Client: A tryptophan on one strand of Ribonuclease HI, an enzyme that cuts the RNA in RNA–DNA hybrids, stands out at this site. The target's sequence is: MTSASQTTPDGRIIVATDGSANPNPGPAGWAWYVSASCWAAGGARNSTNNRAELAAVLNLLRATAGTGARLHILIDSKYVLGIMGGNNASKNTDLVATLRAEMTGRDITTEWVKGHRGNTLNEGADQRCGDASAAARRGTAVPTGPGWTL
The starting 68-residue minibinder is: MRIRDLRSERVGDRWRVEFAYGFDDLPEFWTYQALEVDSEEEAERVIAETRRLKSGEALRLLAERLRR

Predicted starting complex, target first:
């Protein structure tokens, strides 16, 4: 069963991202989620919470590059939100530079969401992120998504 | 862009090509994705094409073509 994507009043596709490592550092997962028919997840045997959060956004931007898609990204990480808003980075500087390069020329807005507050998209990303980190911990294939289908 | 764990399998009347991909500037992470096609012959052609992917955009375009 798939549900339709959600959009803002001005036509932006709403996407949630999530990333985590458990333990931190340790096996990690990330996901971005639009709907049951439009999502992706990745995993790492060893990474950090903050790198996983950055990876979710970077992978989303790369999956949508060249599509013309206008995005509204729901983020439950104050770290990532700050980085995307231009805060100085003292860690992950190479990845931050890469993320900012991918943001150049893109039409993106962001919104902070408090996790676990009933937001359906955030819950979709959280579930897939958790499944990905668990798979990475076990050394098995990360959950397989369809990617960007819009 | 790196590819690994590339394989295909029959699923009902169709074939599914599964693989993991990763980016050189995010080396610790791997993403799993699947593409679906109508025959074993087409699956083998898609496997060859997937092995040569250089970017996420190329992957997206391949996937879009196959869904249409």
């Amino acid at each position: 069963m798939t549900s339709a994507s959600q959009t803002t009043p001005d036509g932006r596709i709403i996407v949630a991202t999530d990333g985590s490592a458990n333990p931190n550092p340790g096996p990690a997962g990330w996901a971005w989620y639009v709907s049951a028919s439009c999502w992706a997840a990745g995993g790492a045997r060893n990474s950090t919470n903050n790198r996983a959060e950055l990876a979710a956004v970077l992978n989303l931007l790369r999956a949508t590059a060249g599509t013309g898609a206008r995005l509204h990204i729901l983020i439950d990480s104050k770290y990532v939100l700050g980085i995307m808003g231009g805060n100085n980075a003292s860690k992950n500087t190479d990845l931050v530079a890469t993320l900012r390069a991918e943001m150049t020329g893109r039409d993106i807005t962001t919104e902070w969401v408090k996790g676990h507050r009933g937001n359906t998209l955030n819950e979709g990303a959280d579930q897939r992120c958790g499944d990905a980190s668990a798979a990475a911990r076990r050394g098995t294939a990360v959950p397989t998504g369809p990617g960007w289908t819009l | 862009m790196r590819i690994r764990d590339l394989r295909s399998e029959r699923v009902g009347d169709r074939w599914r090509v599964e693989f993991a991909y990763g980016f050189d500037d995010l080396p610790e992470f791997w993403t799993y994705q699947a593409l679906e096609v109508d025959s074993e012959e087409e699956a083998e052609r898609v496997i060859a094409e997937t092995r040569r992917l250089k970017s996420g955009e190329a992957l997206r375009l391949l996937a879009e073509r196959l869904r249409r």

Consultant: That is the target's W30, which the binder's fourth strand lies against. Every structure and binding change here is computed, not measured. Each step is compared with the baseline, the best design so far.

Client: Does T to W at position 31 reduce the binder's affinity?

Consultant: Yes, the predicted drop is large. The binder's T31, on that strand, rests against the target's W30. Tryptophan yields no reliable model of the complex, perhaps because it is too bulky.

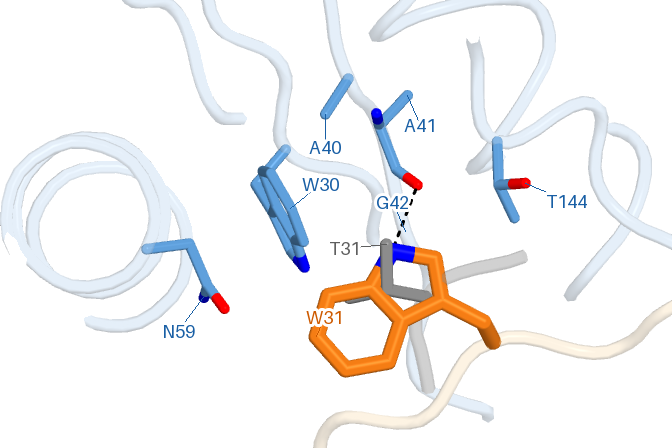
T to W at position 31 near the target's W30 and N59, with the old side chain gray, the new one orange and target residues blue. Only one of the repeated predictions is pictured each time, with dashes for its possible hydrogen bonds; the text counts only contacts that most of the models share.

Client: How is binding affected by F to L at position 23?

Consultant: Very negatively, in the prediction. Both side chains reach the target's R62 from a binder loop, but with leucine the binder shifts, losing contacts with the target's A141, P146 and A65 while gaining L58. A flat ring may suit arginine better.

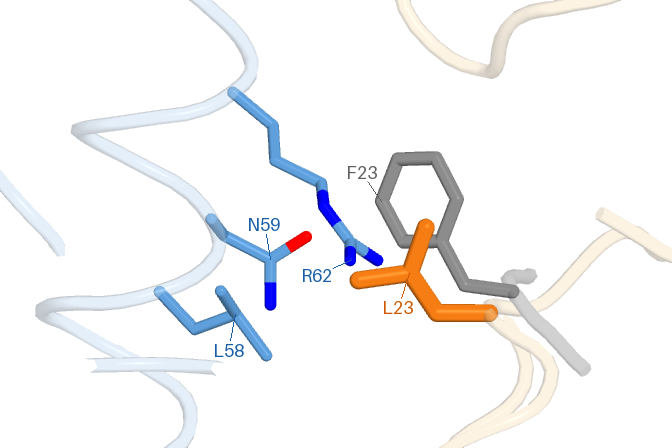
F to L at position 23, beside the target's L58, N59 and R62.

Client: What follows from F to M at position 29?

Consultant: Decline, predicted to be steep. The binder's F29, on the fourth strand, nestles among the target's A28, W30, G43, A44, S47, A52 and A55. Methionine misses A28 and S47, and new hydrogen bonds elsewhere don't compensate. A flexible chain probably fills this pocket less well than a ring.

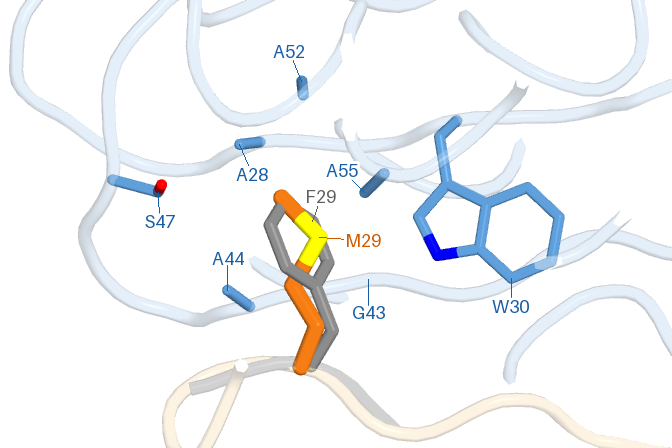
F to M at position 29, among the target's A28, W30, S47 and A55.

Client: Should I prioritize E to S at position 28?

Consultant: No, predicted binding falls sharply. The binder's loop residue E28 lies against the target's A44 and S47, hydrogen-bonds to S47 and forms a salt bridge with R51. Short, uncharged serine only grazes G43 and A44, though the lost bonds may not be the whole cause.

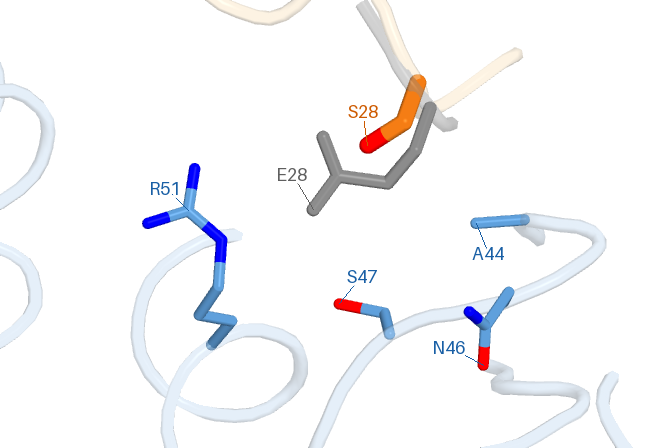
E to S at position 28, near the target's S47 and R51.

Client: How does E to Y at position 28 compare with the baseline?

Consultant: It probably underperforms by a wide margin. Despite its size, tyrosine also just brushes the target's G43 and A44, replacing neither of glutamate's polar bonds. The binder's F29 loses the target's A28 too.

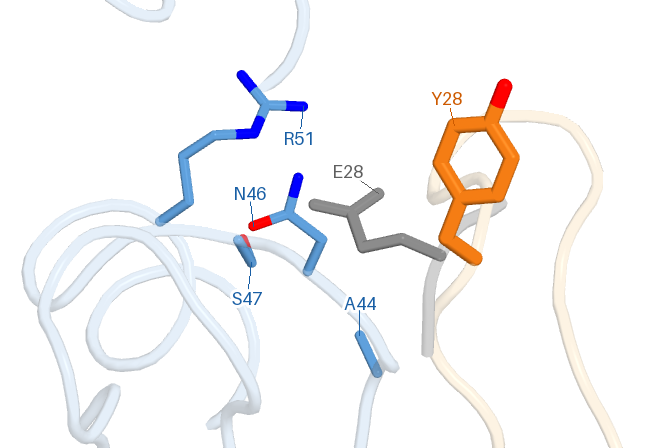
E to Y at position 28, near the target's A44, S47 and R51.

Client: With F to P at position 29, should we expect improvement?

Consultant: No, expect a large decline, with no dependable placement on the target. Proline removes the pocket-filling ring and, lacking a backbone NH, may distort the binder's strand.

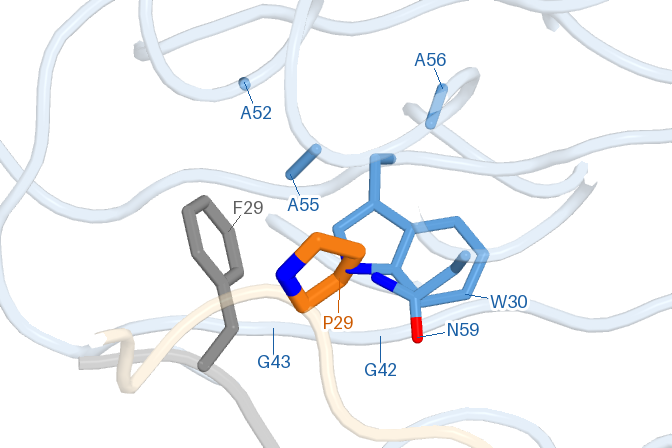
F to P at position 29, overlaid on the baseline's pose near the target's W30, A52 and A55.

Client: Does F to V at position 23 weaken binding?

Consultant: Yes, greatly, according to the prediction. Valine scarcely reaches the target's N59 and R62. The binder moves, gaining some contacts, but its F29 loses the target's A28 and G43. As with leucine, the missing ring seems to unsettle the wider interface.

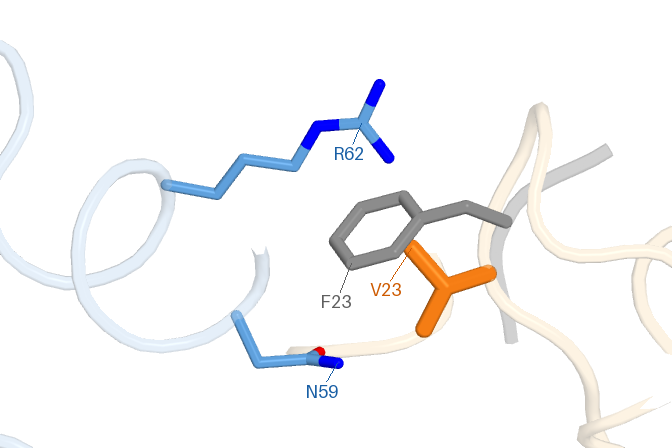
F to V at position 23, beside the target's N59 and R62.

Client: What does R to Y at position 67 do to binding?

Consultant: It lowers predicted binding. On the binder's second helix, R67 touches the target's T149. Tyrosine keeps that, and adds packing on P146 and a hydrogen bond to its backbone, while the binder's Q33 loses P146. That trade doesn't clearly explain the decline.

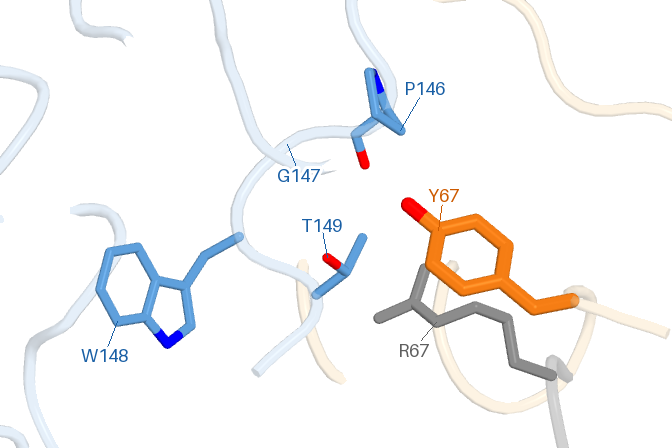
R to Y at position 67, by the target's P146 and T149.

Client: Give me a verdict on T to D at position 31.

Consultant: Decline, a large predicted one. Threonine's contact with the target's W30 gives way to no credible complex. Aspartate is charged and a poor strand former; with the tryptophan result, this suggests a preference for something small and neutral.

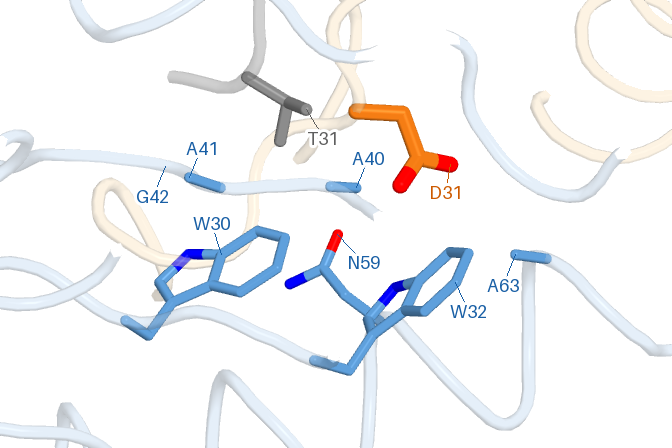
T to D at position 31, overlaid on the baseline's pose near the target's W30 and N59.

Client: Is Q to R at position 33 worth prioritizing?

Consultant: Yes, predicted binding rises, and this becomes the baseline. The binder's Q33, on the fourth strand, lies against the target's P146. Arginine keeps that contact and hydrogen-bonds to P146's backbone, plausibly because its longer reach finds the carbonyl. Elsewhere the binder's L26, F29 and R60 gain the target's L58, G29 and W148 respectively, while its T31 and Y32 lose packing on the target's W30 and T144.

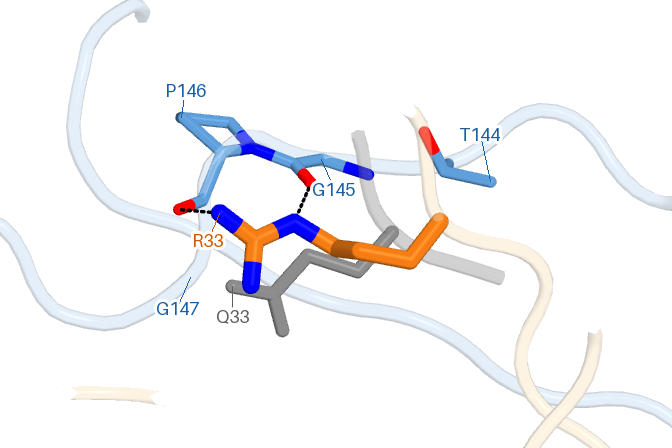
Q to R at position 33, beside the target's loop from T144 to G147.

Client: Evaluate Y to R at position 32 against that baseline.

Consultant: It probably outperforms it, so both arginines carry forward as the baseline. The binder's Y32 touches the target's A141 and has a backbone hydrogen bond with T144. Arginine keeps only A141, while the binder's T31 regains the target's W30. The ring appears dispensable, but the contacts don't fully account for the gain.

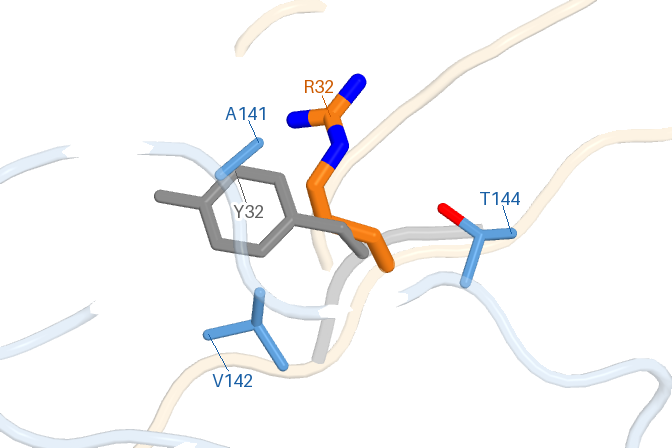
Y to R at position 32, near the target's A141, V142 and T144.

Client: If we introduce E to G at position 28, should the binder improve?

Consultant: No, expect no meaningful change, so glutamate stays. Glycine gives up the bonds to the target's S47 and R51 and only skims G43, A44 and R45. Those bonds therefore look inessential in this baseline. Glycine may allow a loop shape that serine and tyrosine resist, or the new arginines may cushion the loss; the baselines differ, so we can't tell.

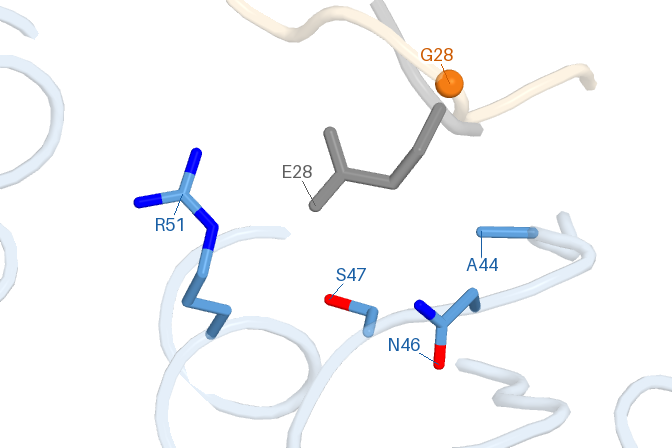
E to G at position 28, near the target's A44, S47 and R51.

Client: Does F to E at position 29 lower affinity?

Consultant: Yes, the prediction is far poorer, with no trustworthy binding pose. Replacing the ring would put a charge in the target's largely nonpolar pocket, which is probably costly.

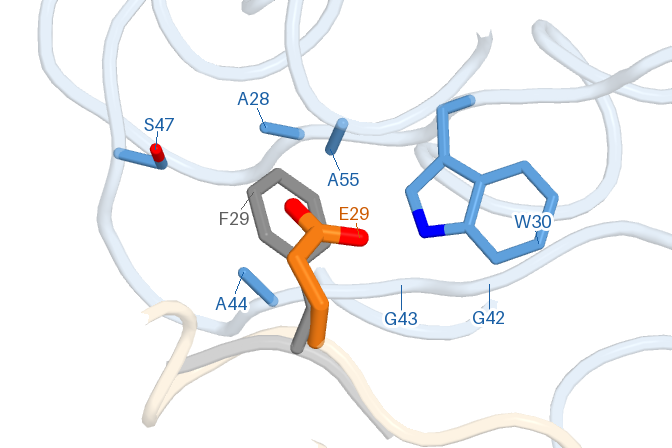
F to E at position 29, overlaid on the baseline's pose near the target's A28, W30 and A55.

Client: How does binding respond to F to V at position 29?

Consultant: Very negatively, as modelled, and the binder's position becomes uncertain. Valine is hydrophobic and suits strands, but is probably too short to span the target's pocket as phenylalanine does.

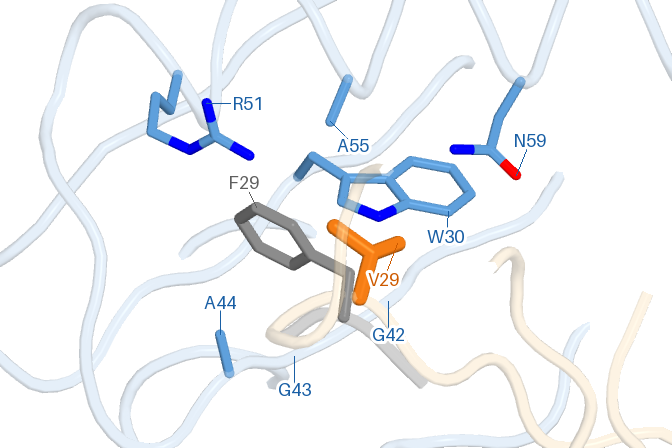
F to V at position 29, overlaid on the baseline's pose near the target's W30, G43 and A55.

Client: And a verdict on F to N at position 29?

Consultant: Decline, predicted to be severe, without a convincing complex. Asparagine's small polar amide seems a poor substitute for a ring against the target's W30 and alanines.

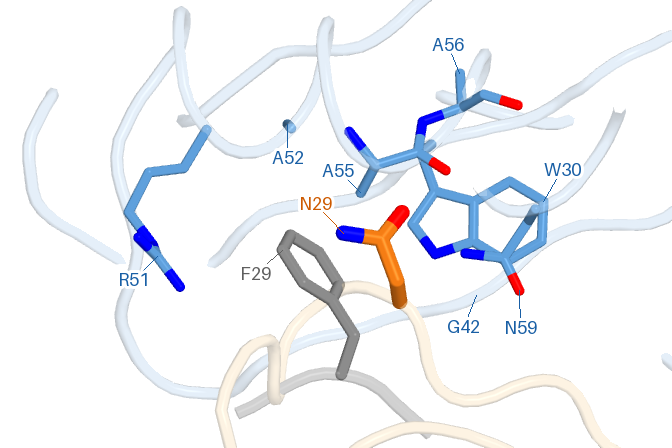
F to N at position 29, overlaid on the baseline's pose near the target's W30, A52 and A55.

Client: Should I put L to R at position 26 high on my list?

Consultant: No, predicted binding falls steeply, and no reliable pose emerges. The binder's loop residue L26 sits against the target's A55, L58 and L95. That hydrophobic patch probably resists a charge, and the target's nearby R51 may repel it.

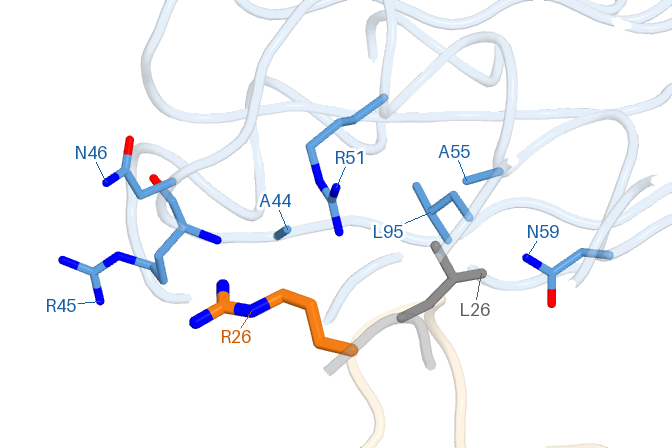
L to R at position 26, near the target's R51, A55 and L95.

Client: Which design comes out best?

Consultant: The one with Y to R at position 32 and Q to R at position 33. It is predicted to bind far better than the start, with a confidently modelled interface. Its sequence is: MRIRDLRSERVGDRWRVEFAYGFDDLPEFWTRRALEVDSEEEAERVIAETRRLKSGEALRLLAERLRR

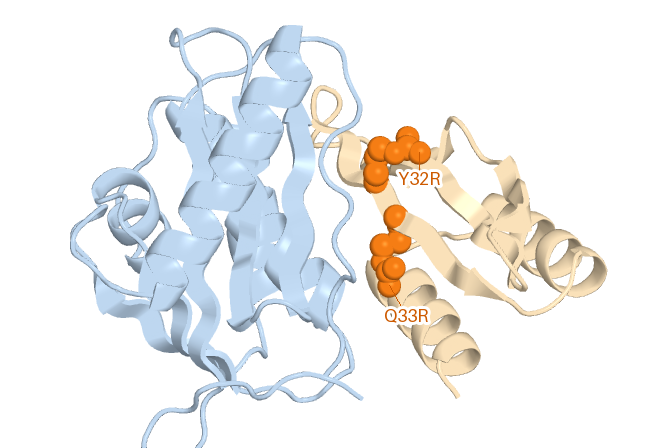
The final complex, with the target pale blue, the binder pale orange and the changed side chains as orange spheres.

Client: So what does this target want from a binder?

Consultant: The predictions favor phenylalanine at binder position 29, in the pocket by the target's W30, phenylalanine at 23 against R62, and hydrophobic leucine at 26 against A55, L58 and L95. They favor small, neutral threonine at 31, and arginines at 32 and 33 along the target's loop from A141 to P146. Arginine also beats tyrosine at 67, and position 28 accepts glutamate or, in the final design, glycine.

The binder's D25 salt bridge to the target's R62, its W30 backbone bond to G43 and its R60 bonds to the backbone of A63 and A65 also support the modelled interface, though no substitution probes them. The predictions argue against losing either phenylalanine ring, adding charge at 26, 29 or 31, adding bulk at 31, and using serine or tyrosine at 28.